# Antibody Fv mutations against a putative sugar diacid recognition domain-containing protein

The target is a putative sugar diacid recognition domain-containing protein from Bacillales: MHITEELAYPIIEKLKTIVHYNINIMNESGVIVASTDSTRINQVHEGALYVLKQKSSLIIFENDLDKYHGSKEGINLPIEFMGEIIGVVGVTGSPWNWISL

Starting Fv, with each chain numbered sequentially: VH: EVQLVESGGGLVQPGGSLRLSCAASGFTFSDRSMNWVRQAPGKGLEWVSYIKKDGSKIYYADSVKGRFTISRDNAKNSLYLQMNSLRAEDTAVYYCARFKIVGIRVPGEPDRDYWGQGTLVTVSS VL: DIVMTQSPLSLPVTPGEPASISCRSSQSLPEGGGPIKVDWYLQKPGQSPQLLIYLTVLRLSGVPDRFSGSGSGTDFTLKISRVEAEDVGVYYCMQSDDLYTFGQGTRLEIK

This is the structural model for those sequences.
Amino acid sequence: MHITEELAYPIIEKLKTIVHYNINIMNESGVIVASTDSTRINQVHEGALYVLKQKSSLIIFENDLDKYHGSKEGINLPIEFMGEIIGVVGVTGSPWNWISL
Amino acid sequence: EVQLVESGGGLVQPGGSLRLSCAASGFTFSDRSMNWVRQAPGKGLEWVSYIKKDGSKIYYADSVKGRFTISRDNAKNSLYLQMNSLRAEDTAVYYCARFKIVGIRVPGEPDRDYWGQGTLVTVSS
Amino acid sequence: DIVMTQSPLSLPVTPGEPASISCRSSQSLPEGGGPIKVDWYLQKPGQSPQLLIYLTVLRLSGVPDRFSGSGSGTDFTLKISRVEAEDVGVYYCMQSDDLYTFGQGTRLEIK
């Protein structure tokens, strides 16, 4: 199974009621298929590639080495369907700001 | 085509100085952090120094702190390594390197590491 | 400083056979909650190094799929499922969790 715009945008609409940060939905190839920032569509998210390969969530922290160019602090989570990881949802923002609110 | 070309290597006596240069082309130099990595003859790789794209962050390996100074001139697309108080153990091929960064990228536009061919520094009496 | 220790240091392999190279860090990686920042480089004879694997498990675009990386904690592995003649060279692991530290290298040679 694969994530399409038809499946992805309902997920974005639900998450927008909970968080006030940019949301990306990536398919099984790490490609952004839906986003609150339309300029990101069809780009490859390497944080999502890591999540898909490791089958685990990823929190990205800023560091001094510019290693995560184009990425900010955020959370990337696997999307599962019938026991399979079919995509990744990413939310850009500081995890600590979310917890504190 | 991305190219990195080192120069300024040579033979120098212990306690002497050399200045290495790295000429960059084929990418926006001011958008990328840069590194020096060295390799003593027949030995492994050793990271030497890092400089952030805007020059605001600089790091050194402990083995060279206080003796080496990394700098860049973004207008000239050039990276530099000033090496003072040279020691025999500084004898190595010195590479200019642009490391891979992780992020969001356009398909078909690879972002990979690039290294120069290296310049040999020999510190010998 | 994080020390990276490779084994074996020399690895003769028959073409078509698998190869496995181990790298051990002096402390568990990552230090924080981010990805495991271990990379693998190949330096072919007479060439500059080139990246193969980054973030422990991700293959750089253009690297053959016979190369794979894995690991967690302090133990990391590069595997080549079927060694080819062009795979000859020295393999280095590198951590980038705290500055940069290379392993001492593993020389892969064809028997």

All structures and outcomes described here are computed predictions, and binding has not been measured.

## Round 1

With heavy I101R/light K37H, the modelled interaction gets stronger, and this variant becomes the current lead. In CDR-H3, heavy I101 touches only target H69, whereas arginine also reaches K67 and forms a salt bridge with D66. In CDR-L1, light H37 keeps the contact with target Y68, hydrogen-bonds to it and packs against K67. These gains may outweigh a lost salt bridge between light D39 and target K67, although neither mutation is tested alone.

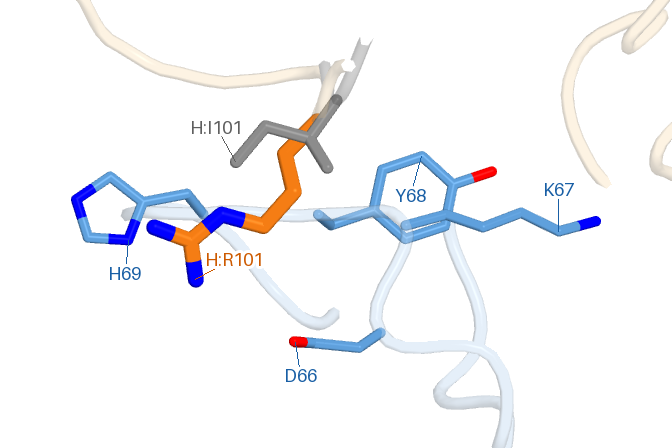
Heavy I101R beside target D66, K67 and H69, with the old side chain in gray, the new one in orange and target residues in blue. Only one of the repeated predictions is pictured each time, with dashes for its possible hydrogen bonds; some don't hold up in repeat predictions, and the text doesn't count them.

## Round 2

Heavy I104H/light P35G/light L55R ranks far lower than the current lead. No reliable pose emerges, so only the former contacts are known. Heavy I104 lies among target I32, R40, Q43 and H45, while light P35 (CDR-L1) and L55 (CDR-L2) meet target Y50. Replacing these nonpolar residues with polar, flexible or charged ones plausibly disrupts that packing.

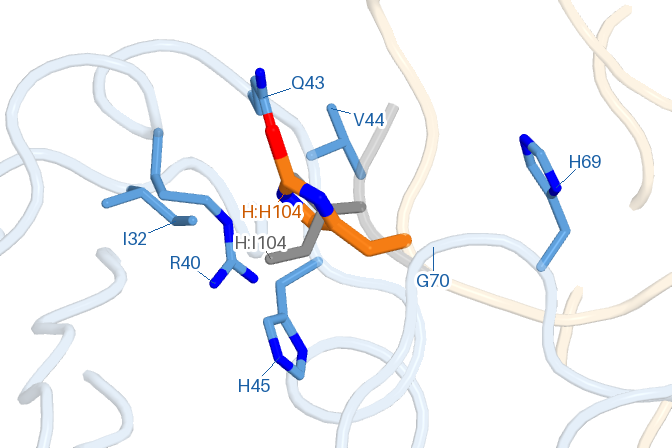
Heavy I104H near target I32, R40, Q43 and H45.

## Round 3

Heavy K53R/heavy I104L/light P35W is predicted to bind worse than the current lead. Heavy R53 in CDR-H2 gains a salt bridge with target D66, and light W35 covers more surface around target Y50. However, heavy L104 loses isoleucine's contacts with target I32 and Q43, and heavy Y50 loses its hydrogen bond to the target D64 backbone. The added contacts apparently fail to compensate.

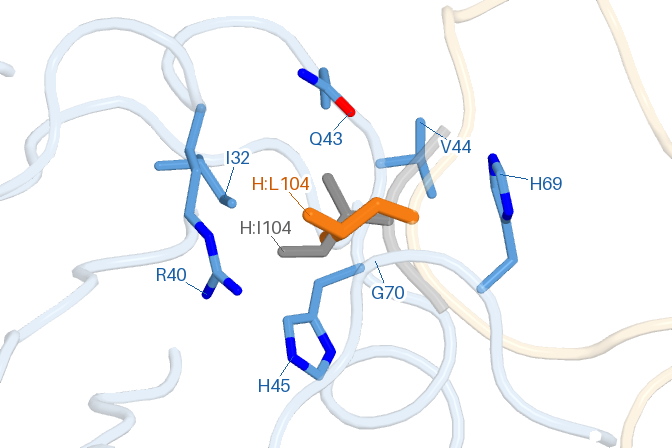
Heavy I104L among target I32, R40, Q43, H45 and G70.

## Round 4

The combination heavy S33R/heavy Y50I/light L58W scores far below the current lead and cannot be placed confidently. In the lead, heavy S33 (CDR-H1) and Y50 (CDR-H2) hydrogen-bond to target D66 and the D64 backbone, respectively. Light L58 (CDR-L2) rests on the target helix at L49 and Y50. Isoleucine lacks tyrosine's hydroxyl, and the enlarged side chains may crowd their sites.

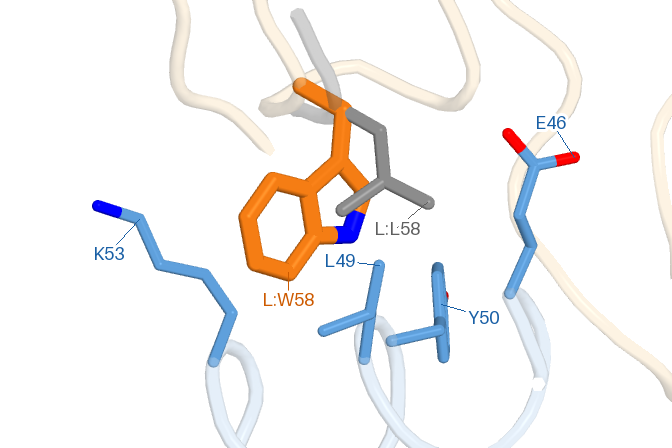
Light L58W beside target L49, Y50 and K53.

## Round 5

After heavy R101S/R105I/P107A, the modelled interaction is much weaker than the current lead's, and the pose is uncertain. These CDR-H3 mutations remove the arginines that pair with target D66 and E46, along with a proline touching target Q43. Lost charge complementarity and a looser loop are both plausible causes.

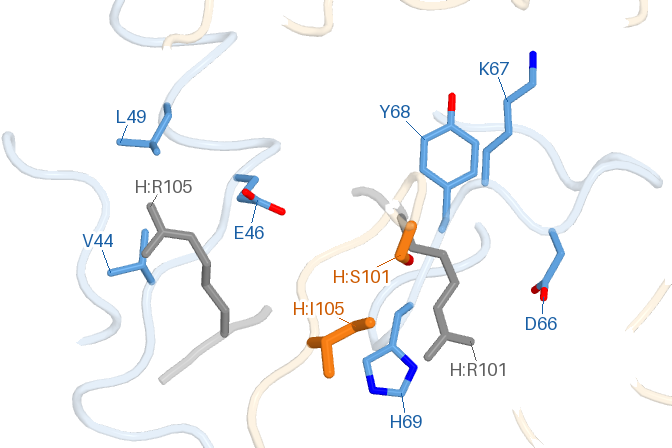
Heavy R101S/R105I laid onto the current lead's pose, near target V44, E46, D66 and H69.

## Round 6

Heavy G103E/I104V/P110I ranks higher than the current lead and is carried forward. Heavy E103 preserves the backbone hydrogen bonds to target E46 and adds packing against H69, despite bringing like charges together at E46. The smaller heavy V104 exchanges target I32 and R40 for G70 and S71, while retaining Q43 and H45. Heavy position 110 makes no persistent contact with either side chain. Together, the mutations may seat CDR-H3 better.

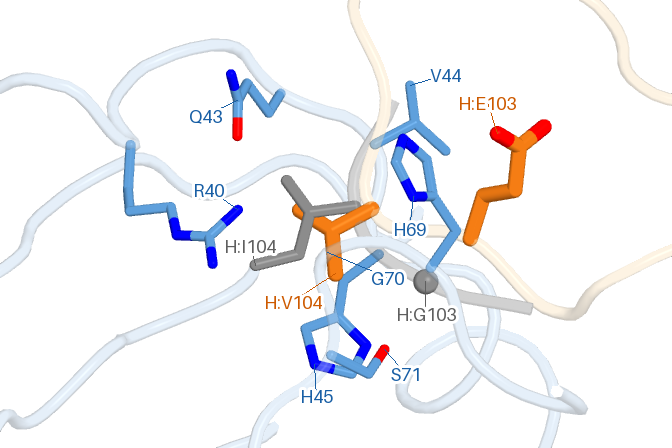
Heavy G103E/I104V near target Q43, H45, H69, G70 and S71.

## Round 7

Heavy S33N/V104E/V106T is predicted to bind much worse than the current lead. Heavy N33 bonds to the target backbone at L65 and D66, and the backbone of heavy T106 bonds to target Q43. Heavy E104 gains a salt bridge with target R40 but gives up packing against H45, G70 and S71 and the backbone pairing with H69. The charge may draw the loop out of a site better suited to valine.

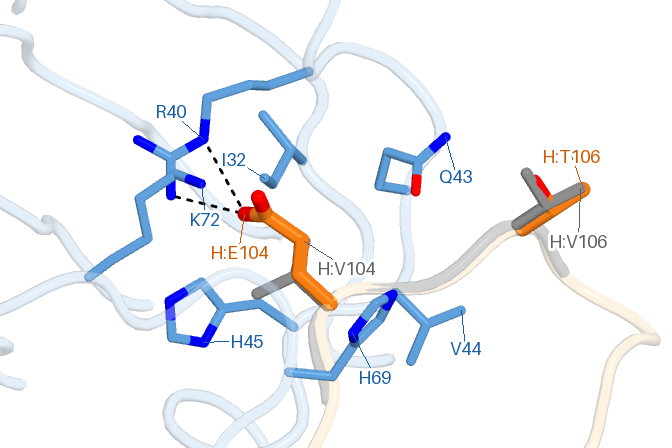
Heavy V104E/V106T near target I32, R40, Q43 and H45.

## Round 8

Introducing heavy K100N/heavy E103R/light T56Q gives a design that scores far below the current lead, with no dependable pose. Asparagine cannot reproduce the salt bridge from heavy K100 to target E46. Heavy R103 might be expected to relieve repulsion with that glutamate, but it does not rescue the combination. Light T56 only grazes target Q54 in the lead, so its role is unclear.

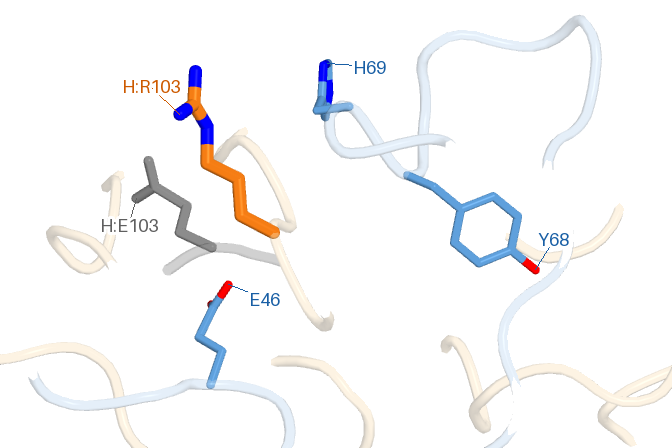
Heavy E103R beside target E46, Y68 and H69.

## Round 9

Heavy V106P/light L29S/light E31P is predicted to bind better and becomes the current lead. Heavy P106, like valine, only brushes target Q43, and neither CDR-L1 position holds a steady contact before or after. Elsewhere, light H37 gains packing against target Y50 as light P35 loses it, light S96 hydrogen-bonds to target K67, and heavy K57 loses its salt bridge with target D64. Direct contacts do not explain the gain, though the prolines may favor suitable loop shapes.

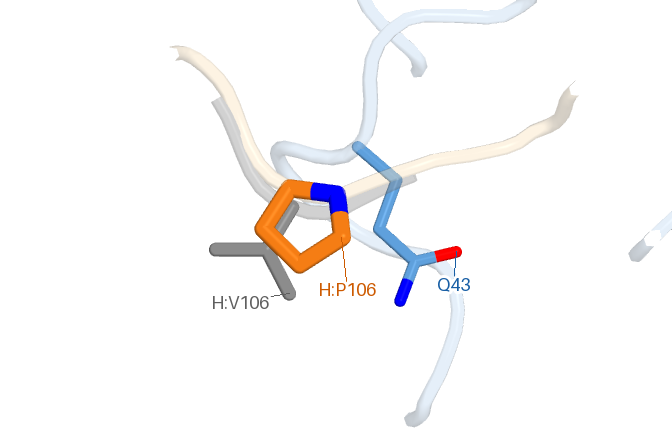
Heavy V106P next to target Q43.

## Round 10

With heavy S33K/heavy P107I/light S96F, the design ranks far lower than the current lead. Heavy I107 extends its packing from target V44 to V31 and N42. However, heavy K33 and light F96 (CDR-L3) merely rest against target D66 and K67, where the serines make hydrogen bonds. Heavy Y50 also releases target D64 and L65, suggesting that the added bulk displaces this target loop from the binder.

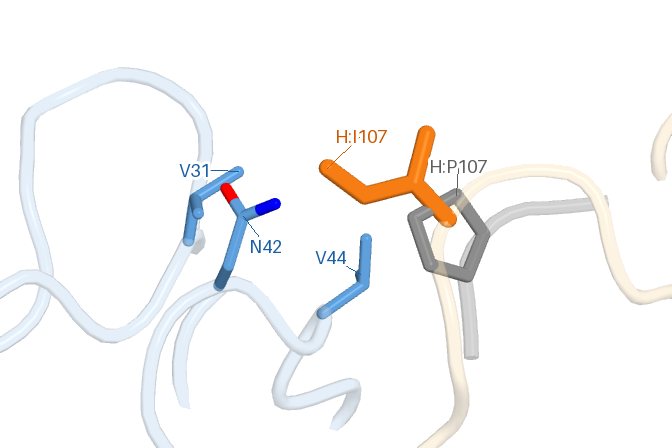
Heavy P107I near target V31, N42 and V44.

## Round 11

Heavy V104I/heavy R105I/light Y100F scores below the current lead. Heavy I105 loses arginine's salt bridge with target E46 and its backbone pairing with V44, settling instead against R40, G70 and T92. Heavy I104 moves toward target I60 and Y68, while light F100 in CDR-L3 retains the contact with target L65. The rearranged CDR-H3 is the likelier source of the loss.

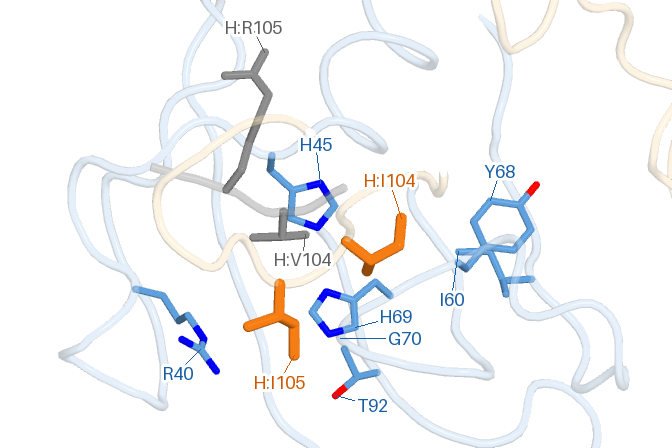
Heavy V104I/R105I among target R40, H45, I60, Y68 and T92.

## Round 12

Heavy E103W/P106L makes the modelled interaction much weaker than the current lead's. Heavy W103 packs against target E46 and H69 but loses the backbone-to-backbone bond with E46. Heavy position 106 now grazes target R40 in place of Q43. The pose shifts, and contacts from heavy S33 and K52 to target D66 are lost, possibly because the large indole is hard to accommodate.

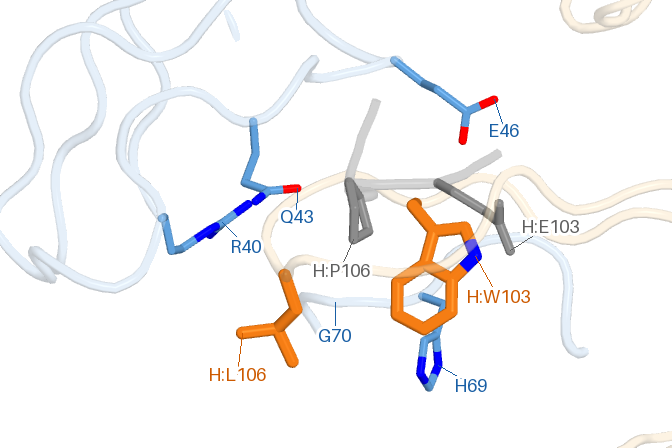
Heavy E103W/P106L near target R40, Q43, E46 and H69.

## Round 13

The variant heavy S33Y/heavy R101T/light L58M is predicted to bind far worse than the current lead. Heavy Y33 and T101 lack their predecessors' hydrogen bonds to target D66 and H69, respectively. Light M58 keeps target L49 and Y50 and adds K53, but the binder shifts and heavy Y50 leaves target D64 and L65. The lost polar contacts probably matter more than the extra helix packing.

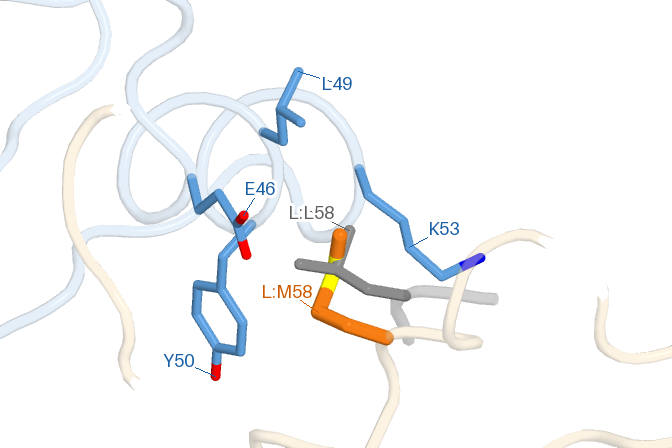
Light L58M beside target L49, Y50 and K53.

## Round 14

Heavy Y59S/heavy V102Y/light L58I ranks lower than the current lead. Serine at heavy position 59 in CDR-H2 gives up tyrosine's hydrogen bond to target D64 and its packing against D64 and L65. Heavy Y102 retains the backbone bonds to target K67 and H69 but trades packing against E46 for K67. Light I58 keeps leucine's contacts, which points toward the heavy mutations as the cause.

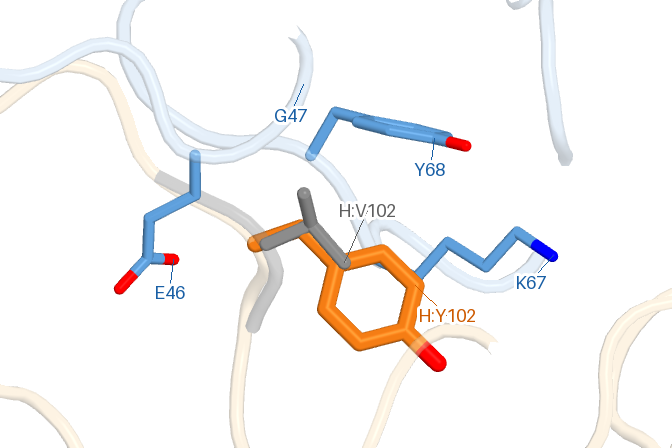
Heavy V102Y near target E46, K67 and Y68.

## Round 15

Light Y54K/V57L/L99I scores well below the current lead, by a large margin. The framework residue light Y54 lies against target E46, whereas lysine makes no lasting contact despite its complementary charge. Light L57 adds target Q54 to its contacts with Y50 and K53, and light position 99 remains marginal to target L65. Losing the aromatic ring may contribute, as may the lost hydrogen bond from the light G71 backbone to target Q54.

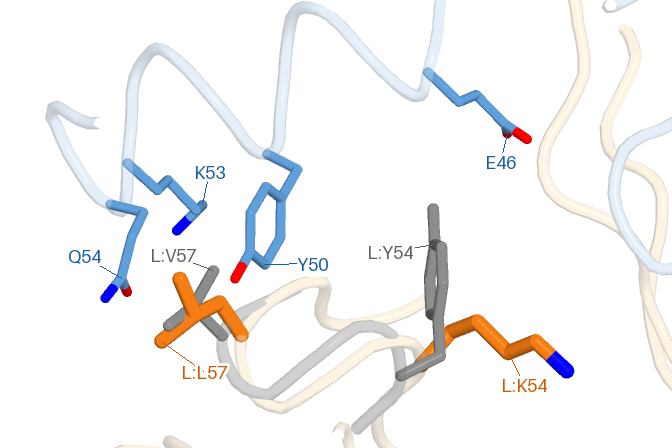
Light Y54K/V57L beside target E46, Y50, K53 and Q54.

## Round 16

With heavy R101H/heavy R105Y/light D97R, the modelled interaction gets much weaker than the current lead's. Heavy H101 turns from target H69 to D66 and K67. Heavy Y105 keeps the backbone bond to target V44 but cannot form a salt bridge with E46. Charge reversal at light position 97 in CDR-L3 removes another salt bridge, to target K67. Light D39 pairs with that lysine instead, apparently without making up the loss.

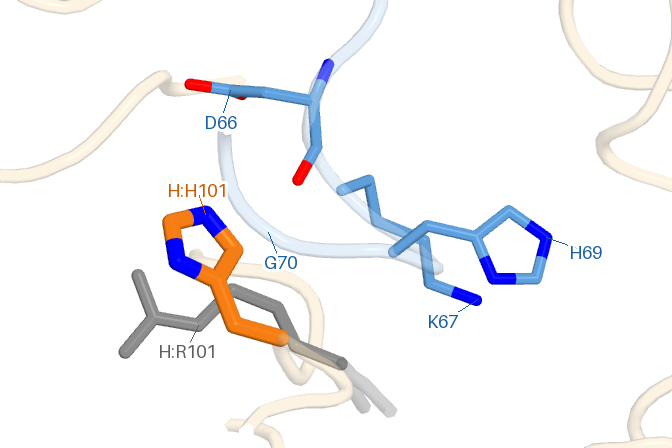
Heavy R101H near target D66, K67 and H69.

## Round 17

Heavy P107K/light L58Y/light S96G ranks far lower than the current lead and yields no trustworthy pose. The mutations replace nonpolar side chains lying against target V44, L49 and Y50, and remove the serine hydroxyl that bonds to target K67. Any of these changes could be responsible.

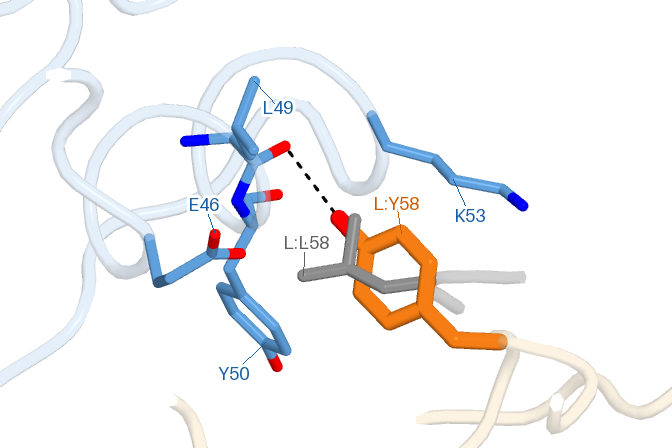
Light L58Y beside target L49, Y50 and K53.

## Round 18

Heavy V102I/heavy E103G/light D97A is predicted to bind worse than the current lead. Both heavy positions preserve their backbone hydrogen bonds, but heavy I102 no longer packs against target E46. Light A97 loses the salt bridge with target K67, and heavy R101 loses its hydrogen bond to target H69. Backbone pairing alone seems insufficient to maintain the lead's fit.

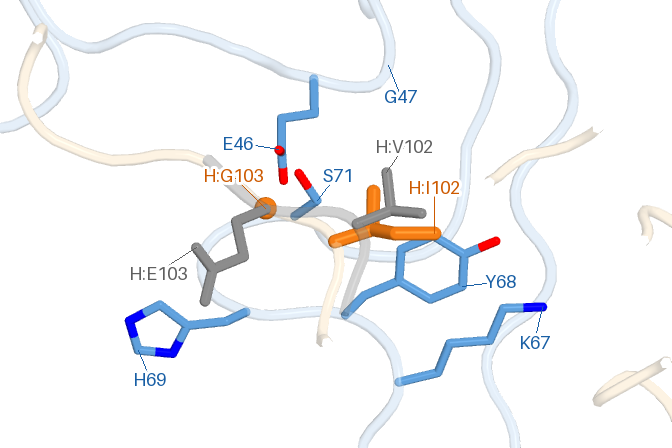
Heavy V102I/E103G near target E46, K67, Y68 and H69.

## Resulting design and target preferences

The best design comes from round 9 and ranks far higher than the start. It carries heavy I101R/G103E/I104V/V106P/P110I and light L29S/E31P/K37H, accumulated in rounds 1, 6 and 9.

Final sequence: VH: EVQLVESGGGLVQPGGSLRLSCAASGFTFSDRSMNWVRQAPGKGLEWVSYIKKDGSKIYYADSVKGRFTISRDNAKNSLYLQMNSLRAEDTAVYYCARFKRVEVRPPGEIDRDYWGQGTLVTVSS VL: DIVMTQSPLSLPVTPGEPASISCRSSQSSPPGGGPIHVDWYLQKPGQSPQLLIYLTVLRLSGVPDRFSGSGSGTDFTLKISRVEAEDVGVYYCMQSDDLYTFGQGTRLEIK

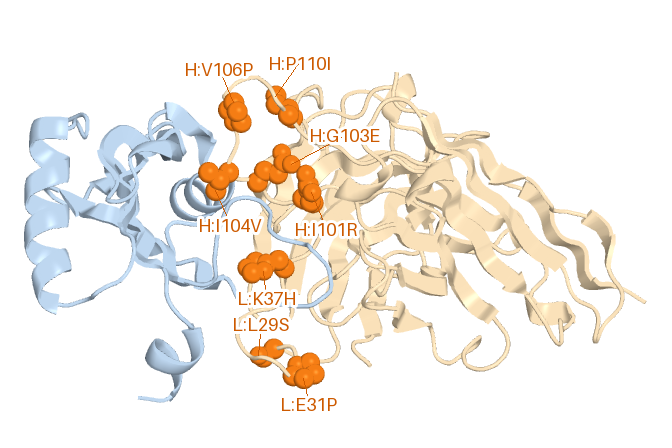
The final complex, with the target in pale blue, the binder in pale orange and side chains that differ from the start as orange spheres.

Because every round combines mutations, preferences at single positions are inferences. The predictions favor a CDR-H3 whose backbone, at heavy positions 102 to 105, pairs with target V44, E46, K67 and H69. Compact valines suit heavy positions 102 and 104, and glutamate is accepted at 103. Heavy K100 and R105 supply positive charge around target E46, heavy R101 engages target H69, and heavy P106 and P107 may steady the loop.

Along the target loop from D64 to K67, the predictions favor small hydrogen-bonding residues at heavy S33 and light S96, tyrosines at heavy positions 50 and 59, and an acid at light D97. The target helix from E46 to Q54 is met by the rings of light H37 and Y54 and the aliphatic side chains of light L55, V57 and L58.

The predictions disfavor combinations that enlarge those serines, remove the charged partners of target E46 or K67, strip the contacting tyrosine rings, or place tryptophan at heavy position 103 or a polar residue at 104. A new salt bridge or broader packing does not reliably help when it displaces the existing hydrogen bonds.